# Substitutions in a nanobody against a gammaproteobacterial sulfurtransferase

The target, a sulfurtransferase from Gammaproteobacteria: MPAESRIETLQTDEEGFLLDPADWDRELAEEIARTENIEMTPDHWLVVDFVREYYEMRHSVPENRTLLRYLKERLGEEKATRKRLHALFPYGYGRQACKIAGMRKPRKLMLDV

The starting nanobody: EVQLLESGGGEVQPGGSLRLSCAASGFTSDKDFMSWYRQAPGKQREWVSIIEPDGSTEYAESVKGRFTISRDNAKNTLYLQMSSLRAEDTAVYYCARLTTWRDSSGDYRAKVYWGQGTLVTVKP

Modelled complex:
Amino acid sequence: MPAESRIETLQTDEEGFLLDPADWDRELAEEIARTENIEMTPDHWLVVDFVREYYEMRHSVPENRTLLRYLKERLGEEKATRKRLHALFPYGYGRQACKIAGMRKPRKLMLDV
Amino acid sequence: EVQLLESGGGEVQPGGSLRLSCAASGFTSDKDFMSWYRQAPGKQREWVSIIEPDGSTEYAESVKGRFTISRDNAKNTLYLQMSSLRAEDTAVYYCARLTTWRDSSGDYRAKVYWGQGTLVTVKP
Repeated sequence: MPAESRIETLQTDEEGFLLDPADWDRELAEEIARTENIEMTPDHWLVVDFVREYYEMRHSVPENRTLLRYLKERLGEEKATRKRLHALFPYGYGRQACKIAGMRKPRKLMLDV
Repeated sequence: EVQLLESGGGEVQPGGSLRLSCAASGFTSDKDFMSWYRQAPGKQREWVSIIEPDGSTEYAESVKGRFTISRDNAKNTLYLQMSSLRAEDTAVYYCARLTTWRDSSGDYRAKVYWGQGTLVTVKP
């Protein structure tokens, strides 16, 4: 077992975003989530995995509308709401989900939603 | 494993039209996000267009009104209809497909796959 945690041995920027995306895995993502006071659930993973792969495909964070449509198709209309996203990521999915996803912070990465 | 193969590239005169295709094999879903990118020689790859599972589309400003993205789920194929082509549209065009599935634990997973590209040359 790593002694204290992998986060302490990895390089991040001053906001906690991972500097080398190749270091990322789900174990690290759970450690990052704990620094954000988030215990990962299947719904958290659904958002985090999507945001990470969407960025790979488009080099941007999905807009709120795009993410909500994605959630509707996977979780149903009841769970595809801004209220639910806020419950999962209280300080915004653009900040918290992207950090947990191990994304570097590009100039236009962060959404305030 | 999903594999993507682009086709339909070639040489065309300015103002001409081409239709690109991207055929997918392997496990795919009508819920996938699909996108086109292009890369001109010596330049970084740039996003061109995306089609979302519900059929909504978005385009880079440089191609709006000239390019149309579409999909045929029965043939597992993504299309890019290009018209009013200009010299600056010369590039290798790549398709990308974001696929999701449920793993054995029931968790949703996502992965993006890329094609190898097809060359479009618009003669000066």

The site is mostly helical. Target residues Phe50, Tyr54 and Met57 form a hydrophobic patch, with acidic Asp49, Glu53 and Glu56 and basic Arg58, Arg69 and Arg74 nearby. The nanobody covers this surface with its three CDR loops and part of its framework. Numbering is sequential along each chain and follows no antibody scheme.

All structures and binding outcomes here are computed, and none is measured. Each variant is made from, and compared with, the best design so far, called the parent.

## F33D and K111R

Binder Phe33, in CDR1, rests against target Phe50, Tyr54, Met57 and Thr66, while Lys111 in CDR3 only grazes target Glu53. This variant makes them aspartate and arginine.

Predicted binding is reduced, and no reliable complex emerges. Placing a carboxylate on a hydrophobic patch is plausibly costly, though the two substitutions are not separated here.

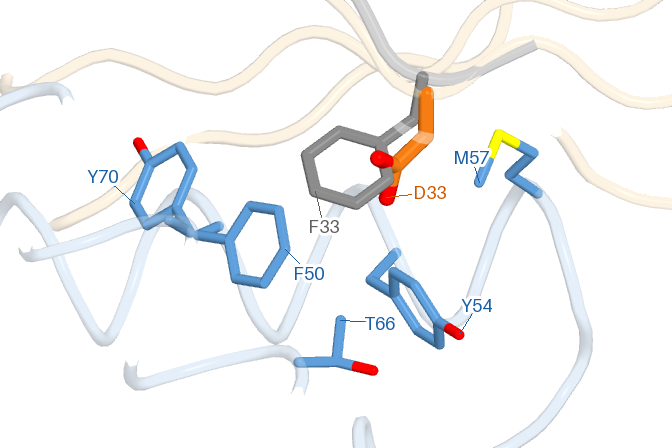
F33D overlaid on the parent's pose near target Phe50, Tyr54 and Met57, with the old side chain gray, the new one orange and target residues blue. Each close-up shows one of several predicted models, with close polar atoms joined by dashes; the text counts only contacts that most of the models share.

## A110G

Ala110 in CDR3 lies against target Asp49 and Glu53. Glycine removes its methyl group.

Predicted affinity decreases, and the binder's placement becomes uncertain. Glycine probably gives up some packing and makes the loop more flexible.

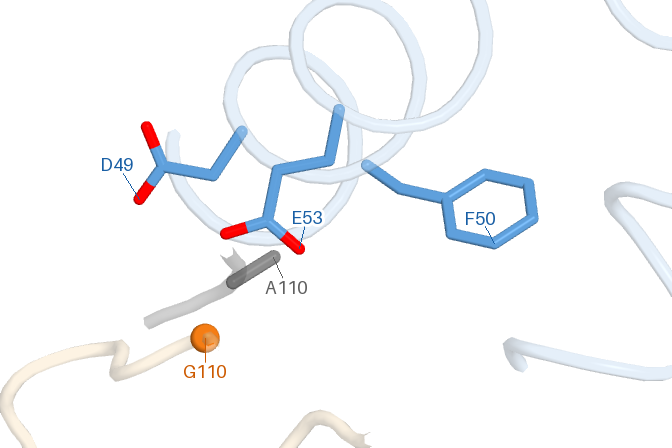
A110G beside target Asp49, Phe50 and Glu53.

## F33L

Leucine replaces the binder's Phe33, whose ring meets target Phe50, Tyr54, Met57 and Thr66.

The result is reduced predicted binding, without a dependable pose. Since leucine is also hydrophobic, the size or flat shape of the ring seems to matter.

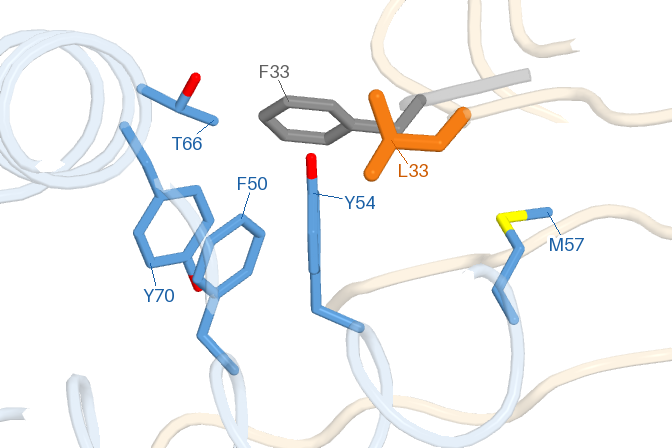
F33L among target Phe50, Tyr54, Met57 and Thr66.

## E52S and L98I

Glu52 in CDR2 hydrogen-bonds to target Thr66 and forms a salt bridge with target Arg69. Leu98 in CDR3 contacts the target's Phe50, Glu53, Tyr54 and Met57. They become serine and isoleucine.

Together they lower predicted affinity and leave the complex poorly defined. Either the shorter reach of serine or the branching of isoleucine close to the backbone could contribute.

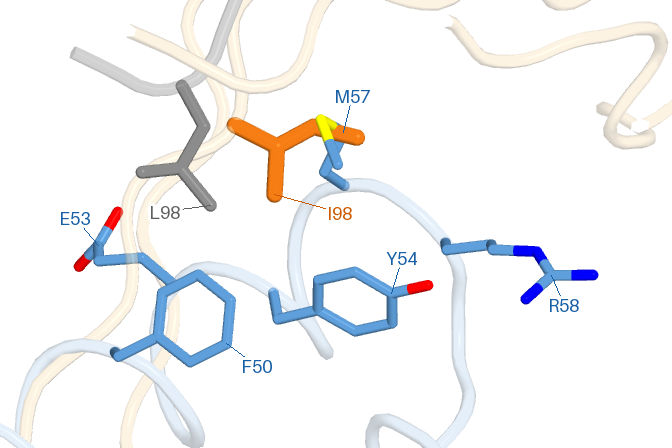
L98I overlaid on the parent's pose near target Phe50, Glu53, Tyr54 and Met57.

## E52S

Serine alone now replaces binder Glu52, the partner of target Thr66 and Arg69.

Predicted binding is again reduced, with no trustworthy geometry to inspect. Serine is uncharged and probably too short to keep those polar contacts. This substitution is unfavorable by itself, so the effect of L98I remains unknown.

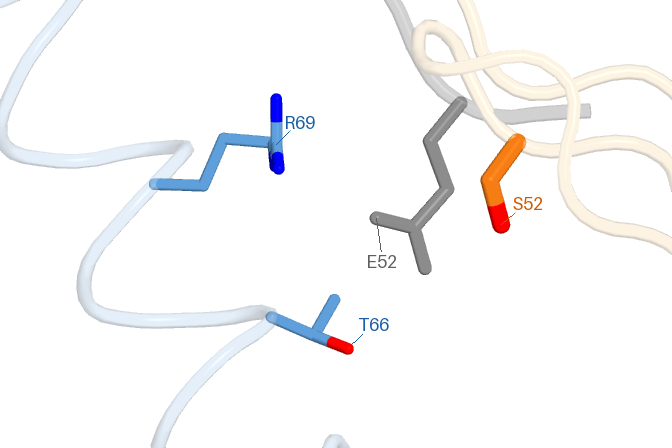
E52S with target Thr66 and Arg69.

## K31H and Y108D

Lys31 in CDR1, which brushes target Glu73 and Arg74, becomes histidine. Tyr108 in CDR3, which leans on target Leu46 and Arg74 and hydrogen-bonds to the latter's backbone, becomes aspartate.

Predicted affinity decreases, and the new contacts cannot be assigned. An acid near an arginine looks attractive, but aspartate probably cannot replace the ring's packing. The histidine may also contribute.

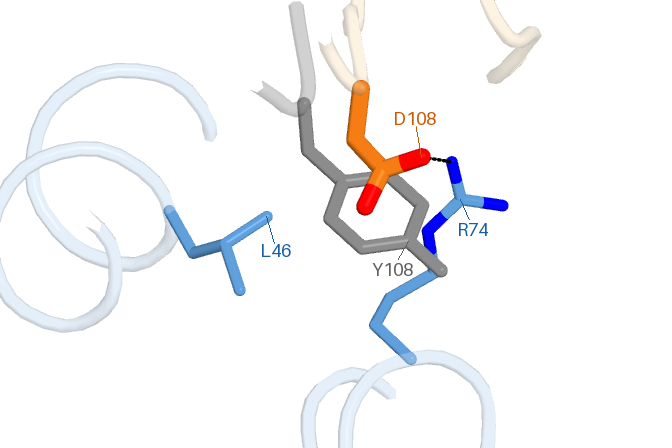
Y108D with target Leu46 and Arg74.

## E58Q

Binder Glu58, in CDR2, forms salt bridges with target Arg58 and Arg65 but also sits near the negative charge of target Glu63. Glutamine has a similar shape and no charge.

Predicted binding is improved, and this variant becomes the parent. Gln58 hydrogen-bonds to target Arg58. Elsewhere, binder Ser35 gains a hydrogen bond to the backbone of target Met57, and binder Tyr37 reaches target His59. Relief of charge repulsion may outweigh the lost salt bridges.

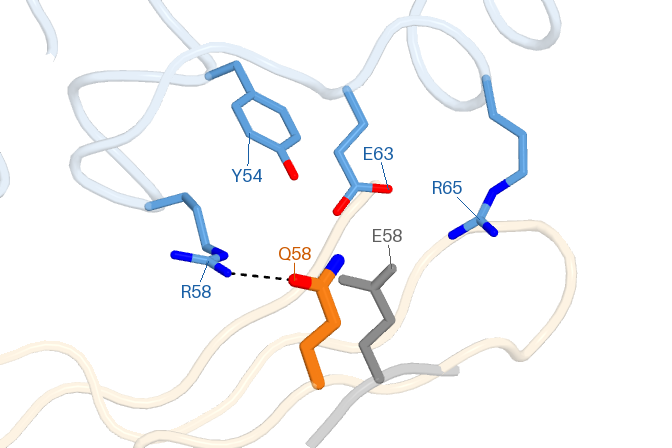
E58Q among target Arg58, Glu63 and Arg65.

## A110P

In this parent, binder Ala110 touches target Glu53. It is replaced by proline.

Predicted affinity increases, so A110P is carried forward. Pro110 fits against target Asp49, Phe50 and Glu53, and binder Ala96 now meets target Met57, although binder Phe33, Leu98 and Tyr108 each lose some packing. Proline likely adds a compact contact surface while stiffening CDR3, the reverse of what glycine does.

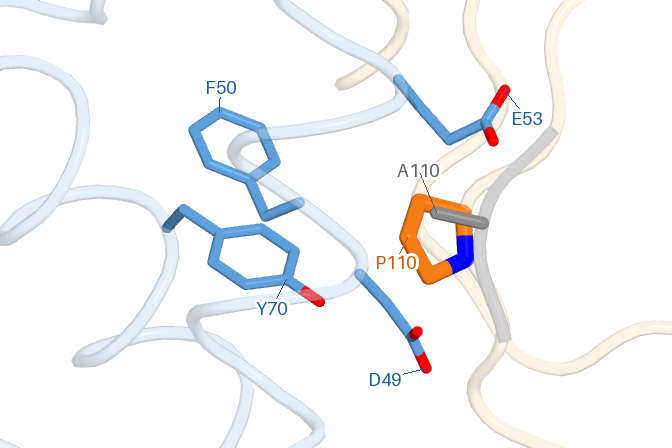
A110P beside target Asp49, Phe50 and Glu53.

## Q58E

Binder Gln58, which lies against target Arg58 and hydrogen-bonds to it, returns to glutamate.

The reversal reduces predicted binding. Glu58 regains the salt bridge to target Arg58, along with its closeness to target Glu63. Packing shifts around the hydrophobic patch, and binder Glu52 loses a salt bridge to target Arg65. As with E58Q, a neutral side chain appears better suited to these mixed charges.

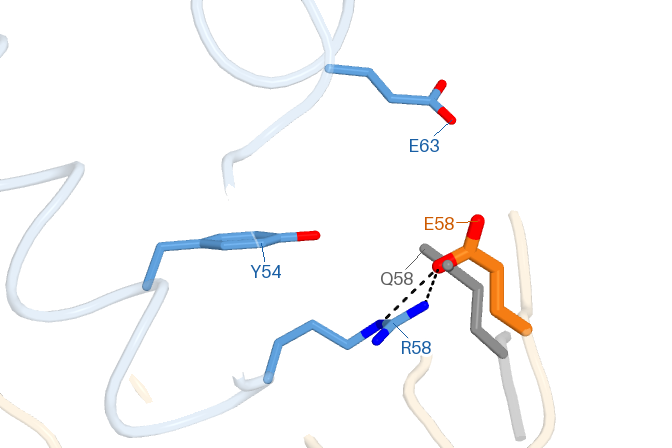
Q58E with target Tyr54, Arg58 and Glu63.

## T28V and Q58E

Thr28 in CDR1 has no persistent contact with the target and becomes valine. Binder Gln58, hydrogen-bonded to target Arg58, again becomes glutamate.

Predicted affinity decreases sharply, and no convincing pose remains. The loss exceeds that from Q58E alone, which implicates T28V, although the contacts do not explain why.

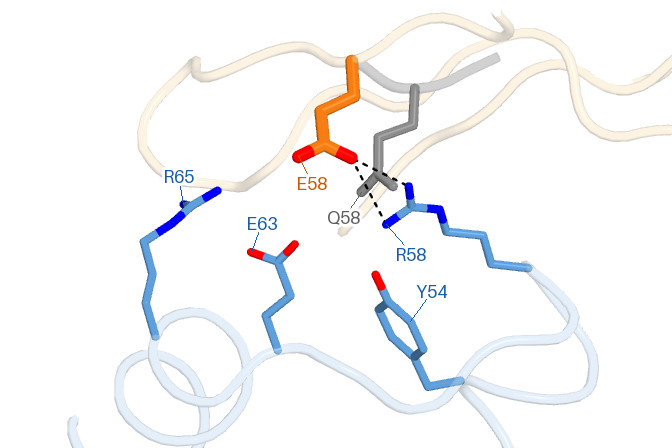
Q58E with target Tyr54, Arg58, Glu63 and Arg65.

## Q58E and D107Y

The same change to binder Gln58, next to target Arg58, is paired with tyrosine in place of Asp107, a CDR3 residue with no lasting target contact.

Predicted binding is improved, and both substitutions enter the parent. Tyr107 rests on target Pro42, while Glu58 pairs with target Arg58 and remains near target Glu63. Binder Phe33 gains packing with target Met57 and Tyr70, as does binder Leu98 with target Tyr54. Because Q58E alone is unfavorable in the same background, the gain points to D107Y, probably through the ring-on-ring contact with proline.

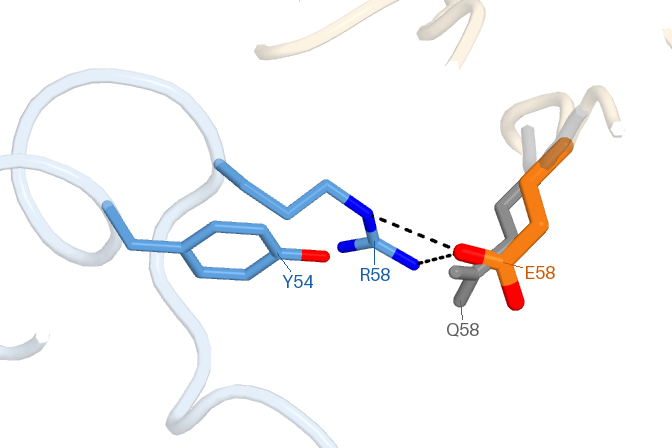
Q58E beside target Tyr54 and Arg58.

## T28V

Binder Thr28, still without a stable partner on the target, now changes to valine on its own.

Predicted binding is greatly reduced, and the binder cannot be placed with confidence. Interface contacts offer no explanation. Valine swaps a hydroxyl for a methyl, so one possibility is that the hydroxyl helps shape CDR1.

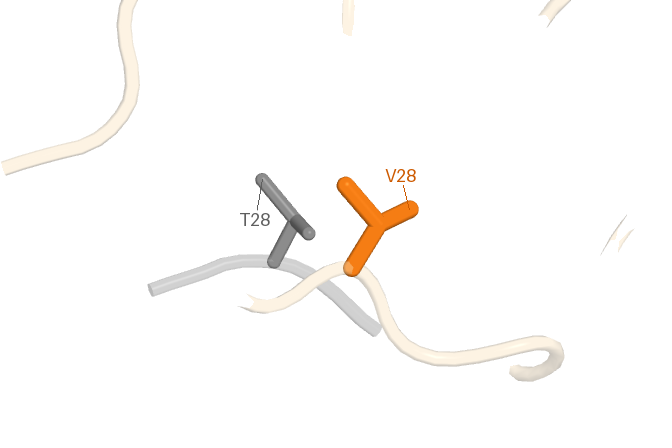
T28V, with no target residue close enough to draw.

## P110F

Phenylalanine replaces binder Pro110, which sits against target Asp49, Phe50 and Glu53.

A large decrease in predicted affinity follows, with the pose unresolved. The bulky ring may not fit so close to the helix, and the loop loses proline's restraint.

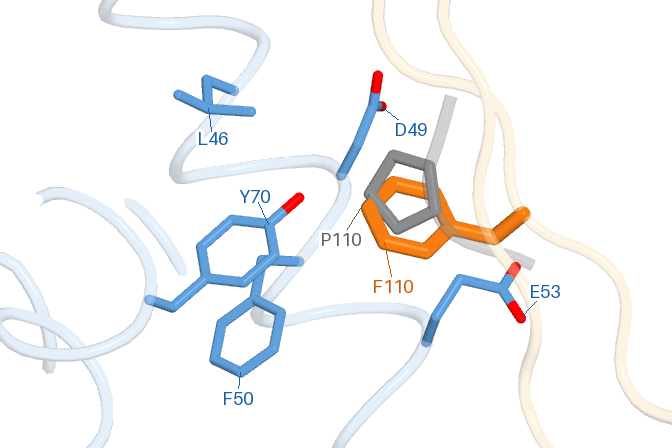
P110F near target Leu46, Asp49, Phe50 and Glu53.

## Y108R

Binder Tyr108 contacts target Leu46 and Arg74, including a hydrogen bond to the Arg74 backbone. Here it becomes arginine.

This strongly reduces predicted binding. Arg108 finds no consistent target contact, and binder Phe33 and Thr100 lose interactions with target Tyr70. A new salt bridge from binder Arg109 to target Asp49 does not compensate. Loss of the aromatic ring is a likely cause, and would also fit the variant containing Y108D.

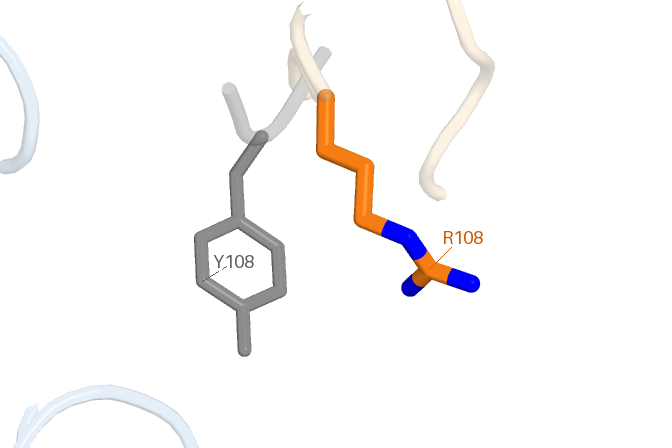
Y108R with the parent overlaid on the variant's pose and no target residue near enough to draw.

## L98V

Binder Leu98 nestles among target Phe50, Glu53, Tyr54 and Met57. Its replacement, valine, is one carbon smaller.

Predicted affinity falls steeply, and the model gives no reliable arrangement. Valine probably cannot reach far enough to fill the space that leucine occupies.

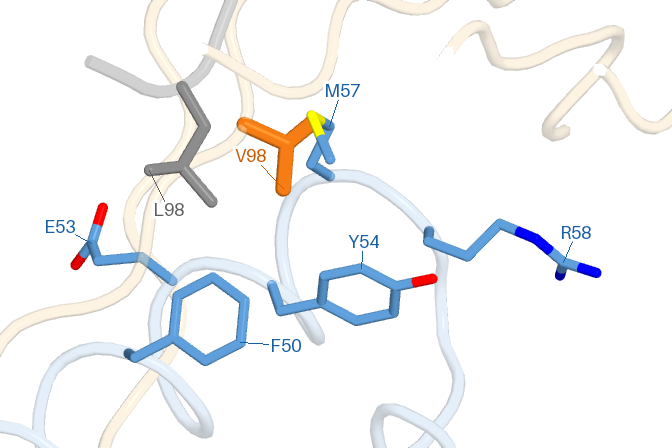
L98V overlaid on the parent's pose near target Phe50, Glu53, Tyr54 and Met57.

## Y107T

Threonine takes the place of binder Tyr107, which lies on target Pro42.

Predicted binding is markedly reduced. Thr107 keeps no regular contact with the target, and neighboring Tyr108 loses its hydrogen bond to the backbone of target Arg74. Binder Phe33 and Thr100 also lose interactions with target Tyr70. Together with D107Y, this suggests that the ring anchors this stretch of CDR3.

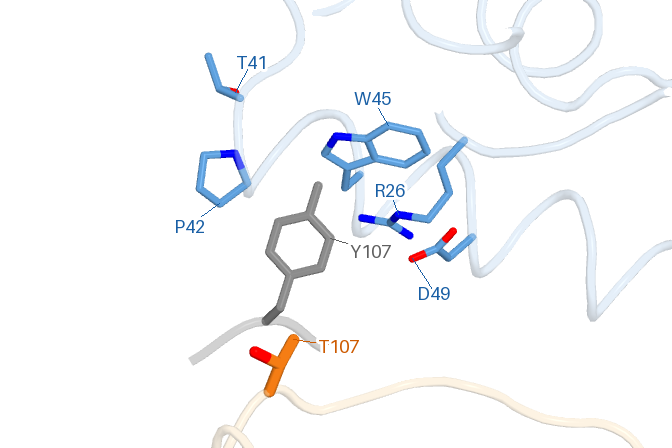
Y107T near target Thr41, Pro42 and Trp45.

## K31D and V112T

Binder Lys31, now resting against target Glu73, becomes aspartate. Val112 in CDR3 becomes threonine; the valine touches target Glu53, Glu56 and Met57 and hydrogen-bonds through its own backbone to Glu53.

Predicted affinity increases, and both substitutions are kept. Asp31 forms a salt bridge with target Arg74, despite the like charge of target Glu73 nearby. Thr112 retains the backbone bond and adds hydrogen bonds to the side chain and backbone of target Glu53. Either set of polar contacts could explain the gain, and neither substitution is tested alone.

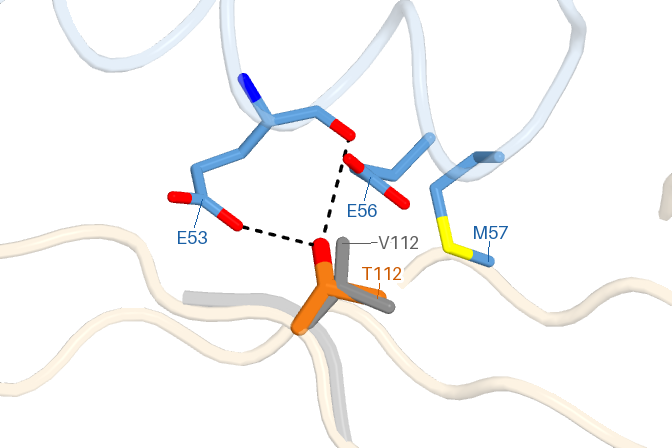
V112T beside target Glu53, Glu56 and Met57.

## D54Y and T112Q

Asp54 in CDR2 makes a salt bridge with target Arg69, while binder Thr112 hydrogen-bonds to target Glu53 and touches target Glu56. They become tyrosine and glutamine.

The pair greatly reduces predicted binding. The new tyrosine lies against target Arg69 and Glu73 and hydrogen-bonds to the latter, but the salt bridge is gone. Gln112 touches target Met57 and holds target Glu53 only through its own backbone. Lost polar contacts at either position may be responsible.

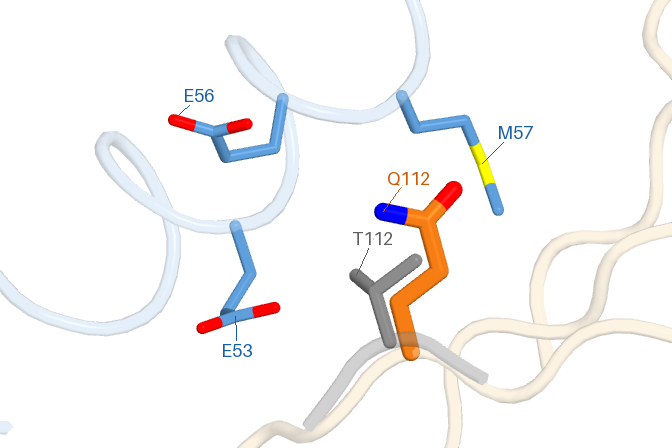
T112Q beside target Glu53, Glu56 and Met57.

## F33Y and L98N

Binder Phe33 and Leu98 both press on target Phe50, Tyr54 and Met57. This variant makes them tyrosine and asparagine.

Predicted affinity decreases substantially, leaving no well-defined complex. Both substitutions bring polar groups to the hydrophobic patch, where burying them is probably costly, but their shares of the loss are unknown.

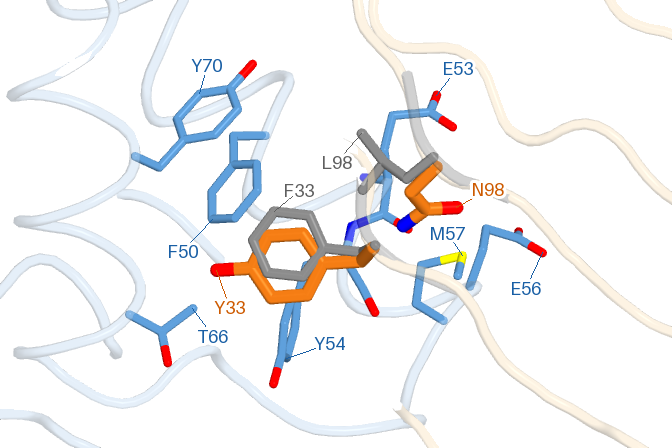
F33Y and L98N overlaid on the parent's pose near target Phe50, Tyr54 and Met57.

## The resulting design: K31D, D107Y, A110P and V112T

The best design in the series: EVQLLESGGGEVQPGGSLRLSCAASGFTSDDDFMSWYRQAPGKQREWVSIIEPDGSTEYAESVKGRFTISRDNAKNTLYLQMSSLRAEDTAVYYCARLTTWRDSSGYYRPKTYWGQGTLVTVKP

Its predicted binding is greatly improved over the start, and its interface is modelled with confidence. Binder position 58 ends as the original glutamate, because Q58E is carried forward with D107Y.

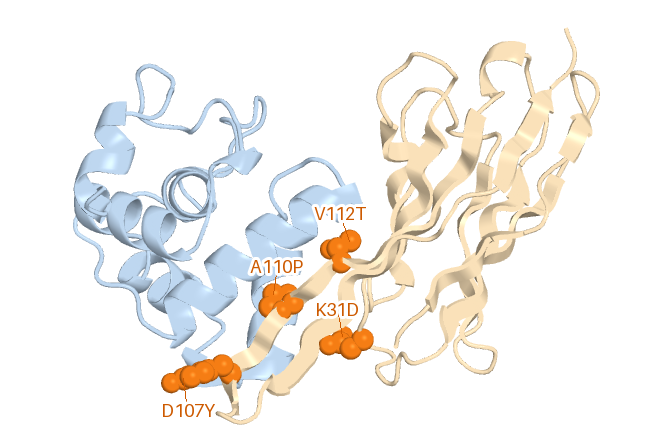
The whole complex, with the target pale blue, the binder pale orange and the side chains that differ from the start as orange spheres.

## What this target wants from a binder

The predictions favor a closely fitted hydrophobic center, with binder Phe33 and Leu98 on target Phe50, Tyr54 and Met57. Binder Ser35, Tyr37, Trp47 and Ile50 add contacts around target Met57 and Arg58, though no variant tests them. In CDR3, the preference is for tyrosine at 107 on target Pro42, tyrosine at 108 on target Leu46 and Arg74, and a compact, rigid proline at 110.

Around that center, the predictions favor polar side chains that reach their partners, such as binder Glu52 reaching target Thr66. Binder Asp31 and Thr112, facing target Arg74 and Glu53, are supported only as a pair, and the case for Asp54 against target Arg69 also rests on a double substitution. At binder position 58, glutamine is preferred to glutamate in both direct comparisons, but it is untested alongside Tyr107.

For predicted binding, the changes to avoid are smaller or more polar residues at binder positions 33 and 98, serine at 52, glycine or a bulky ring at 110, and loss of either tyrosine at 107 or 108. Valine at 28 is also strongly disfavored, even though the threonine there makes no lasting contact with the target.